Substitutions in an antibody Fv against a colicin

The surface our antibody covers is a helix and the strand beside it, on a colicin from Pseudomonadota. The helix mixes acidic side chains with hydrophobic ones, while the strand offers backbone groups for hydrogen bonding.

Here is the target: MANLPDWLVACFRIALLGEIYCNVWAIAVGFDDRNKVLIRYYLDREPTDFDLESIEIVAVNFDALRGGQEVKEVAVQCVYSAVRMNELDPLSGFIFARREYGMNVIRLPNSNVTSE

And here is the starting Fv: VH: DVQLQESGPSLVKPSQTLSLTCSVTGDSITGGHWSWIRKFPGNRLEYMGYVHYNGSIIYNPSLKSRISITRDTSKNQYYLDLNSVTTEDTATYYCANLLFKYWGQGTLVTVSA VL: DIVLTQSPATLSVTPGNSVSLSCRASQSVELFLHWYQQKSHESPRLLIKYANNPASGIPSRFRGRGRGTRFRLSINSVETEDFGMYFCQQRNTRPKTFGGGTKLEIK

Folding the sequences together gives this model.
Amino acid sequence: MANLPDWLVACFRIALLGEIYCNVWAIAVGFDDRNKVLIRYYLDREPTDFDLESIEIVAVNFDALRGGQEVKEVAVQCVYSAVRMNELDPLSGFIFARREYGMNVIRLPNSNVTSE
Amino acid sequence: DVQLQESGPSLVKPSQTLSLTCSVTGDSITGGHWSWIRKFPGNRLEYMGYVHYNGSIIYNPSLKSRISITRDTSKNQYYLDLNSVTTEDTATYYCANLLFKYWGQGTLVTVSA
Amino acid sequence: DIVLTQSPATLSVTPGNSVSLSCRASQSVELFLHWYQQKSHESPRLLIKYANNPASGIPSRFRGRGRGTRFRLSINSVETEDFGMYFCQQRNTRPKTFGGGTKLEIK
């Protein structure tokens, strides 16, 4: 189990409303003893401008929701990954993960143009 | 078509509060995030802070003790107050949206006795 | 804070020649690096978003490249309208920061 404080988890629950889309496999959050936050998207494709803009909006939502909680730094990262969920670095914990089915989830042959 | 326009005094005395208004047209202020940026003599740009669409305010930590950003949704405007100014606060002040696609024309504010 | 170092500070060029402007970040900003142009008495104009993608309406002579800590803006066949200041900006890590700028001027 990740060691994310309850207030941070509550912030991300709200910050992610309406922001998750089909190319996001998982979202991990790092929160260290220096009060630095890292938001990481694990994607099923190499990052596009859409993915980069999307994670920036979530960081903005988080900043607006955290109130007076001490956060020294907020950084964002999008990573393409073709590995299984248990091989992903959870950082301090996942806040979103799609259901993983059998052996074929990571090796899906589909393109990332599901909206078209 | 989104447009931003700064307004306010061009001259402020040291120790006073610098107050600026950004008027937004072509979009509702509650539909986006709106920022203040300034450019010093010598062309250095500094991000000052923004108002989130939900009304929350986020400041650059370097300014946190002196800065206030507010909004008035009925007028579709947002505001900058910078307290206790010195001559080092002389700059051109811009409003812009969060991703810096839309910028106002900028307003030069000189801090001088 | 992430420091963006732009070089050169001033670049003199004859119209028709090509130039390349540099931006170096003190730590990785991944692809979250953007370029702006500012002509005299104008507001900044977004040129390149996310390191290598031209903004809408930007002439093809402007090209960005880079990832991580090293970025370049290239201008092929500089036109007289291109003279002015060029800034890079990172939005990977808060607070958002700008480079010190490169002044492009006529030789």

Every structure and every change in binding we discuss is computed rather than measured. Residues are numbered sequentially along each chain, not by an antibody convention.

At the start, the heavy chain sits over target V60 to A64. The light chain covers target D49 to E56 and reaches the strand from E73 to Q77. Each design is made from, and compared with, the best so far, which we call the working design.

1. We begin with light-chain Y50L+R91I. The tyrosine lies against target D49, L52 and E53 and hydrogen-bonds to E56, while the arginine forms a salt bridge with that same glutamate. This design is predicted to bind much worse, and no reliable pose emerges. Taking both polar partners from target E56 may be the problem, though we cannot separate the two substitutions.

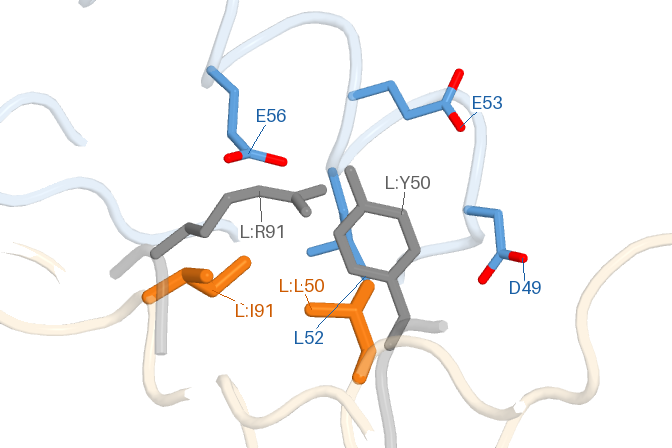
Light-chain Y50L+R91I laid onto the working design's pose near target D49, L52, E53 and E56, with old side chains gray, new ones orange and target residues blue. Dashes in these pictures mark polar contacts in a single prediction; only those that persist from model to model count as bonds in the text.

2. Next, heavy-chain N54F comes with light-chain K49S. The asparagine only grazes target A64 and L65, and the framework lysine only grazes target D49 and E53. The pair is predicted to be strongly deleterious. The phenylalanine rests on target L65, and heavy-chain L99 and K101 pick up target E56 and E53 respectively, while light-chain F32 loses E56. These contacts do not explain so large a penalty.

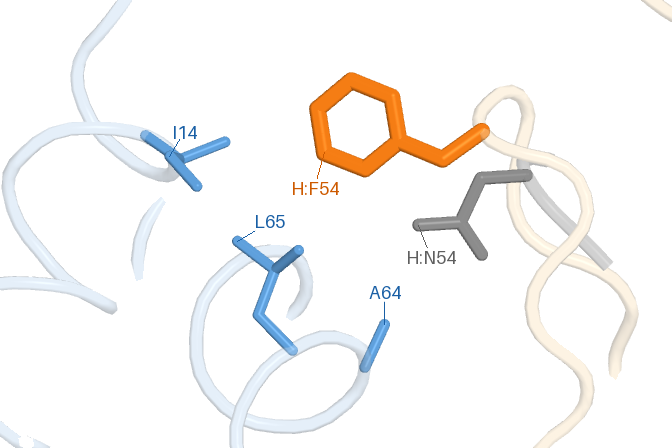
Heavy-chain N54F with target I14, A64 and L65.

3. Heavy-chain I58T changes a CDR-H2 isoleucine that leans on target D63. Binding is predicted to be much worse. The complex cannot be modelled with confidence, so we have no new contacts to tell us why.

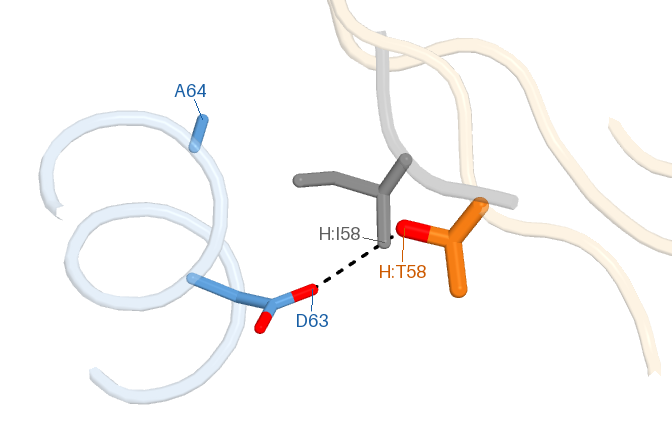
Heavy-chain I58T beside target D63 and A64.

4. Now take heavy-chain S56R+I58T. The serine touches target A64 and hydrogen-bonds to its backbone, and the isoleucine touches target D63. The combination is predicted to be neutral. The Fv adopts a different pose, with the arginine forming a salt bridge to target E19 and the threonine making no lasting contact. That arrangement may offset the threonine's cost, but we keep the starting design.

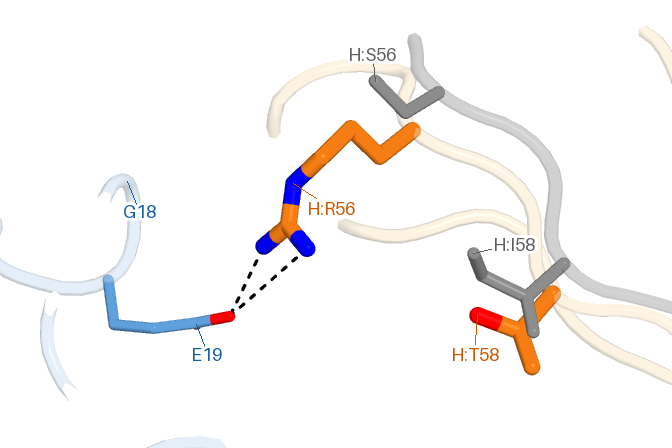
Heavy-chain S56R+I58T near target G18 and E19, with the old binder laid onto the new pose.

5. In CDR-L3, light-chain R91N+T93Y replaces the arginine paired with target E56 and a threonine resting on target E73. The result is predicted to bind far worse, and its pose is uncertain. The missing salt bridge is a plausible cause, although the bulky tyrosine could also contribute.

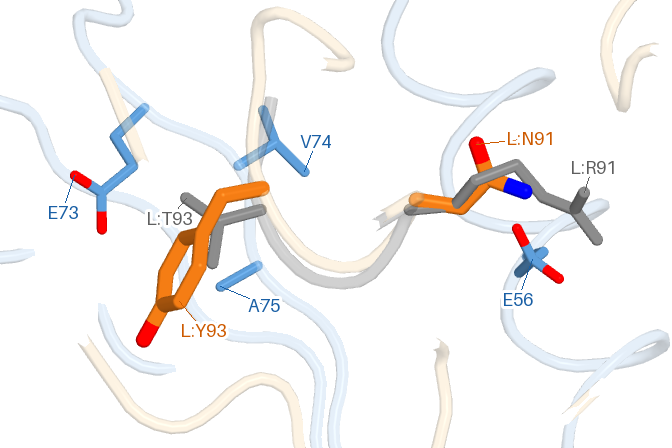
Light-chain R91N+T93Y laid onto the working design's pose, with target E56, E73, V74 and A75.

6. This design combines heavy-chain I57T with light-chain R94T. The isoleucine has no stable contact with the target; the arginine forms a salt bridge with target D63 and a backbone-to-backbone hydrogen bond with V74. The change is predicted to be strongly beneficial, and both substitutions enter the working design. Light-chain T94 gives up the salt bridge, keeps the backbone bond and adds another hydrogen bond to the backbone of target V74. Heavy-chain T57 stays out of steady contact. A short polar residue may suit the strand better than a long, flexible one, but neither substitution is tested alone.

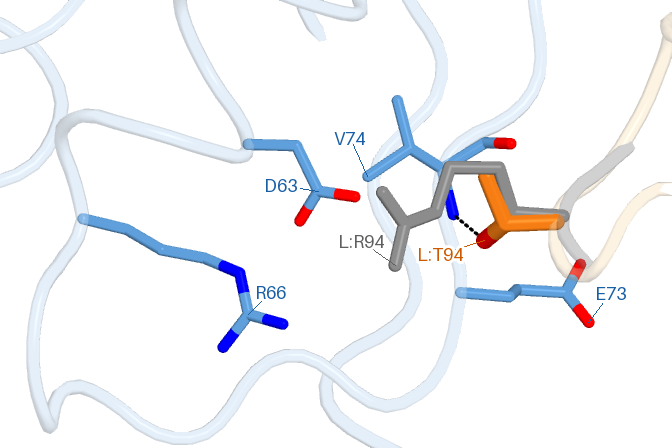
Light-chain R94T with target D63, R66, E73 and V74.

7. Heavy-chain Y50V+I58A shrinks two CDR-H2 side chains. In the working design, the tyrosine touches target V60 and hydrogen-bonds to its backbone, and the isoleucine covers target D63 and A64. This pair is predicted to bind better, so we carry it forward. The valine just brushes target V60, the alanine retains D63, and heavy-chain S56 loses its hydrogen bond. Meanwhile, light-chain K49 gains a salt bridge to target E53, and light-chain T94 settles against target V74. Perhaps less bulk on the heavy-chain side lets the light chain seat more closely.

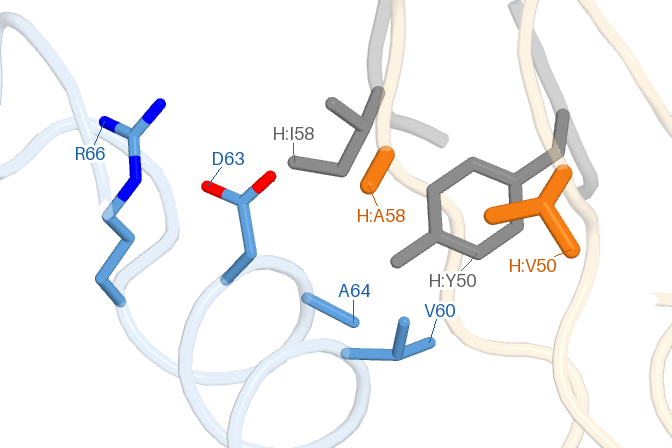
Heavy-chain Y50V+I58A with target V60, D63, A64 and R66.

8. Consider light-chain L31F+N92Y. The leucine contacts target L52, and the asparagine hydrogen-bonds to the backbone of target V76. Together the substitutions are predicted to be strongly deleterious. The phenylalanine hardly reaches L52. The tyrosine lies on target A75 and V76 and keeps the bond between backbones, but loses the asparagine's additional one. Light-chain T93 gains a hydrogen bond to target V74, yet both it and light-chain T94 lose packing. The rings may fit these sites poorly.

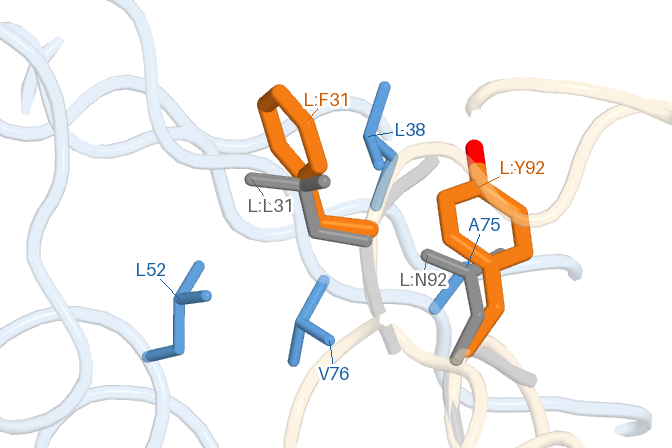
Light-chain L31F+N92Y with target L38, L52, A75 and V76.

9. Light-chain Y50F+R91L returns to the tyrosine that hydrogen-bonds to target E56 and the arginine that balances its charge. The design is predicted to bind much worse, with no dependable pose. Neither replacement side chain can hydrogen-bond, and covering a carboxylate without satisfying it is likely to be costly.

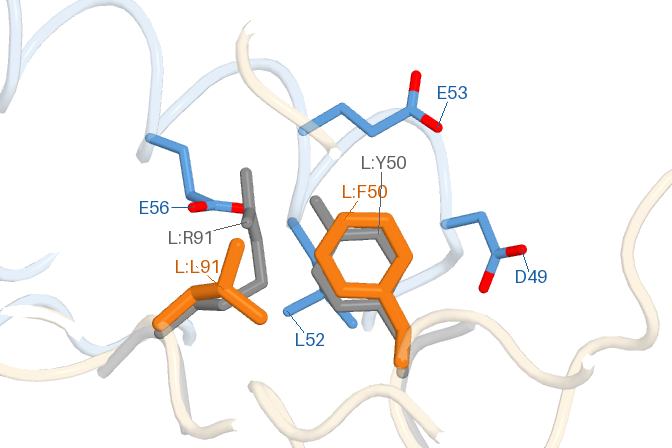
Light-chain Y50F+R91L laid onto the working design's pose, with target D49, L52, E53 and E56.

10. Here light-chain N92F stands alone, replacing the asparagine bonded to the backbone of target V76. It is predicted to be deleterious. Much like the tyrosine, the ring touches target A75 and only the bond between backbones survives at V76. Light-chain T93 and T94 again lose their packing on target E73 and V74. The repeated pattern suggests that a small polar side chain serves this strand better than an aromatic one.

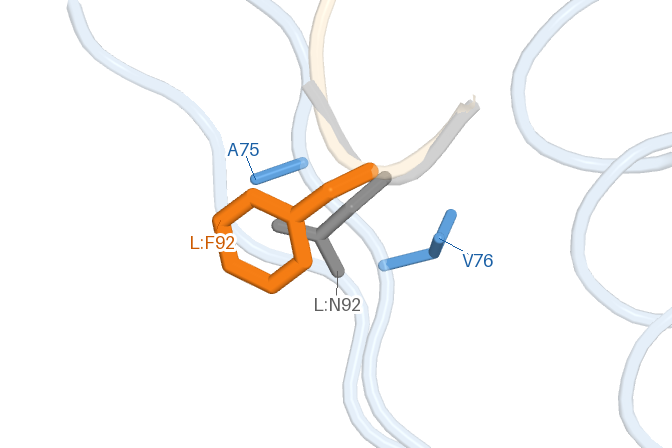
Light-chain N92F beside target A75 and V76.

11. Heavy-chain Y53R replaces a tyrosine that only skims target N61. The predicted effect is neutral, and the working design stands. The arginine does form a salt bridge with target E19, but an exposed ion pair may do little more than repay the cost of displacing water.

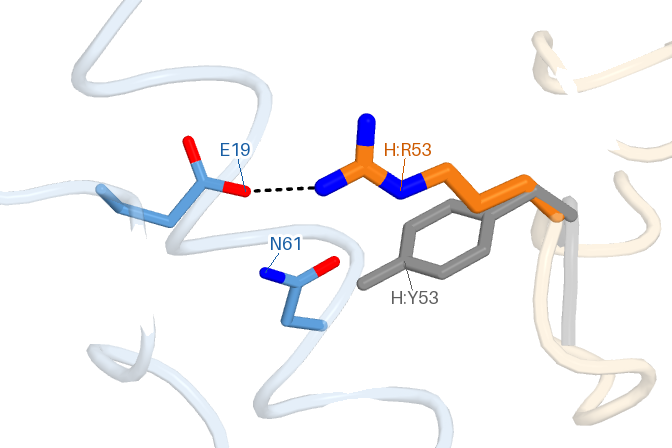
Heavy-chain Y53R with target E19 and N61.

12. One position earlier, heavy-chain H52V replaces a histidine now lying against target N61 and A64. This design is predicted to bind better and becomes the working design. The valine contacts target V60 and A64, while heavy-chain V50 closes onto target V60 and heavy-chain Y53 onto target N61. A compact hydrophobic side chain probably matches this nonpolar patch and leaves its neighbours room to approach.

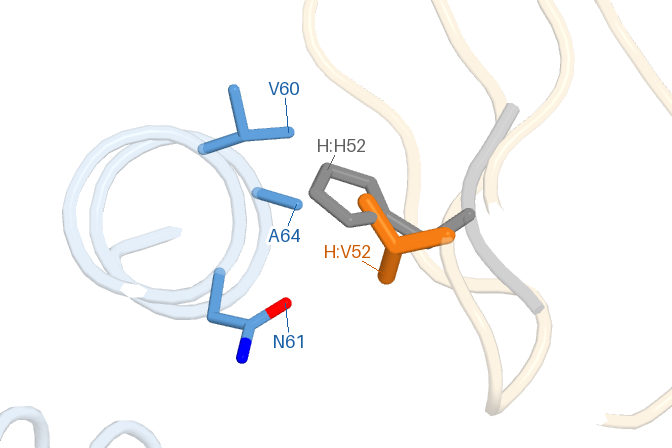
Heavy-chain H52V with target V60, N61 and A64.

13. Light-chain E30R+K49I alters two charges. The glutamate hydrogen-bonds to target Q77, and the lysine now pairs with target E53. The outcome is predicted to be strongly deleterious. The arginine touches Q77 without that bond, and the isoleucine merely brushes target D49. The pose shifts, taking heavy-chain H33 from target V60 and N61 to E53 and I57, and heavy-chain V50 off target V60. One or both of the lost polar contacts may help hold the Fv in register.

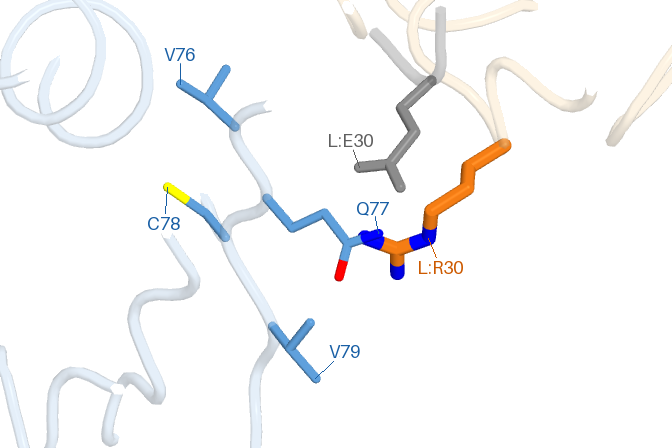
Light-chain E30R with target V76, Q77, C78 and V79.

14. Heavy-chain S56M lengthens a side chain that rests on target A64. Binding is predicted to be about the same, so the serine stays. Methionine also contacts only A64, suggesting that its extra length finds nothing useful to cover.

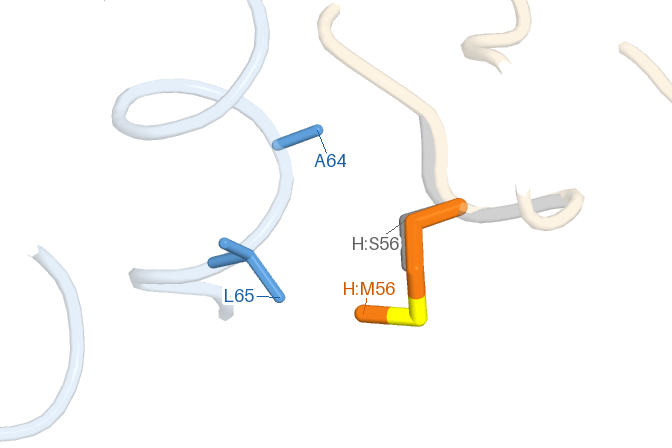
Heavy-chain S56M beside target A64 and L65.

15. Heavy-chain S56K puts a charge at that same contact with target A64. It is predicted to be neutral and is not kept. Lysine touches A64 and forms no salt bridge, so this position appears tolerant of quite different chemistry.

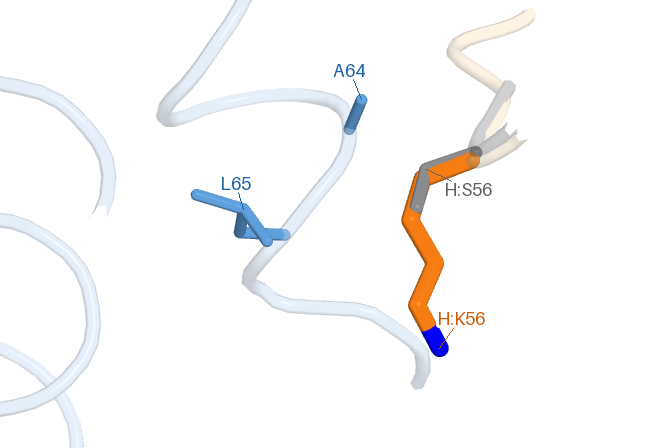
Heavy-chain S56K beside target A64 and L65.

16. Now heavy-chain A58P accompanies light-chain Y50L. The alanine touches target D63 and A64; the tyrosine spans target D49, L52, E53 and E56. This design is predicted to bind far worse. In a shifted pose, the proline meets target V60, the leucine retains only target L52, and heavy-chain H33 and V50 leave target V60. Leucine may be a poor stand-in for the broad ring, or proline may distort CDR-H2.

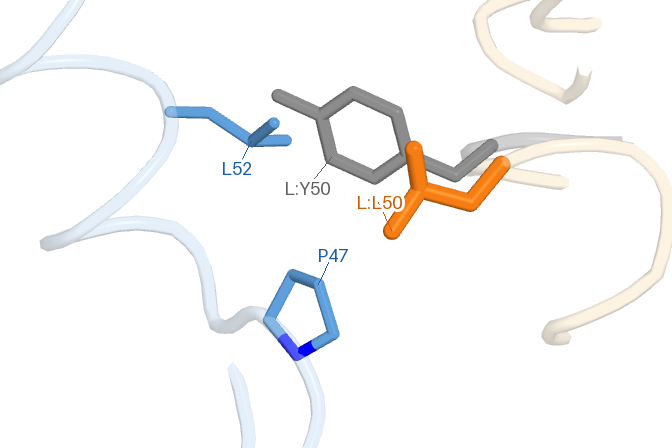
Light-chain Y50L near target P47 and L52, with the old binder laid onto the new pose.

17. Light-chain Y50F removes just the hydroxyl that bonds to target E56. The substitution is predicted to be neutral, and we keep the tyrosine. Phenylalanine loses E56 but still covers target D49, L52 and E53. We can infer that the hydroxyl is dispensable, at least while light-chain R91 is present.

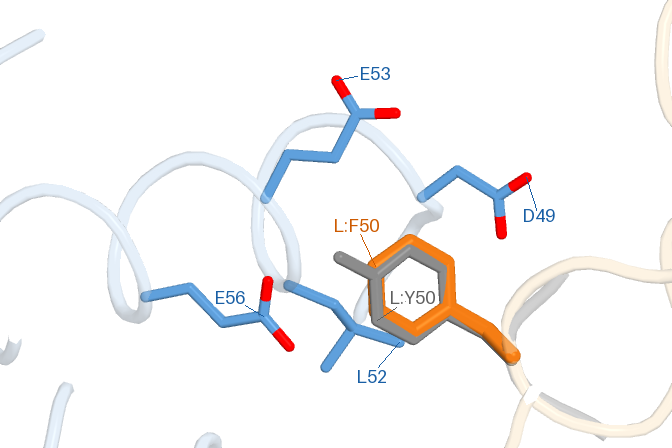
Light-chain Y50F with target D49, L52, E53 and E56.

18. Heavy-chain L99P is paired with light-chain R91L. The CDR-H3 leucine contacts target E53, and the arginine makes its salt bridge with target E56. The pair is predicted to be deleterious. Both new residues touch the same partners, and light-chain K96 takes over the salt bridge, but heavy-chain V52, heavy-chain L98 and light-chain F32 each lose packing. The lysine may compensate only partly for the arginine, though the proline could share the blame.

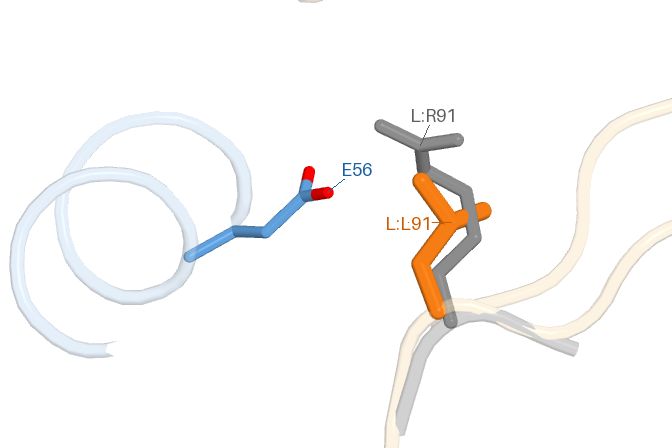
Light-chain R91L beside target E56.

The best design overall is design 12, which carries heavy-chain Y50V+H52V+I57T+I58A and light-chain R94T. It is predicted to bind far better than the start, and its interface is modelled with confidence.

Here is its sequence: VH: DVQLQESGPSLVKPSQTLSLTCSVTGDSITGGHWSWIRKFPGNRLEYMGVVVYNGSTAYNPSLKSRISITRDTSKNQYYLDLNSVTTEDTATYYCANLLFKYWGQGTLVTVSA VL: DIVLTQSPATLSVTPGNSVSLSCRASQSVELFLHWYQQKSHESPRLLIKYANNPASGIPSRFRGRGRGTRFRLSINSVETEDFGMYFCQQRNTTPKTFGGGTKLEIK

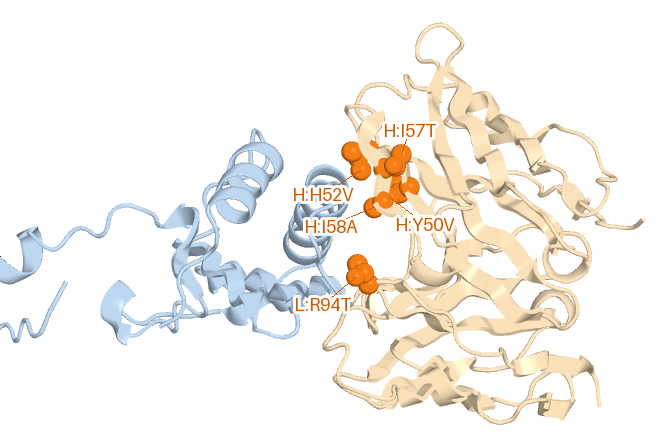
The whole final complex, with the target pale blue, the binder pale orange and side chains that differ from the start as orange spheres.

So what does this target want? Over target V60 to A64, the predictions favor compact hydrophobic residues: valine at heavy-chain 52, and valine with alanine at heavy-chain 50 and 58, whose benefit is seen only as a pair. Heavy-chain 53 and 56 tolerate change, but reaching target E19 brings no net predicted gain.

Along the strand, they favor short polar residues that hydrogen-bond to the target backbone: light-chain N92 at target V76, and light-chain T94 at target V74, the latter introduced only alongside heavy-chain I57T. At the acidic end of the helix, they favor light-chain R91 opposite target E56 and an aromatic ring at light-chain 50. Light-chain K49 and E30 also look worth keeping for target E53 and Q77, although the case for these four positions rests mostly on paired substitutions.

The predictions argue against aromatic rings at light-chain 92, against threonine on its own at heavy-chain 58, and, most consistently, against designs that take the arginine away from target E56.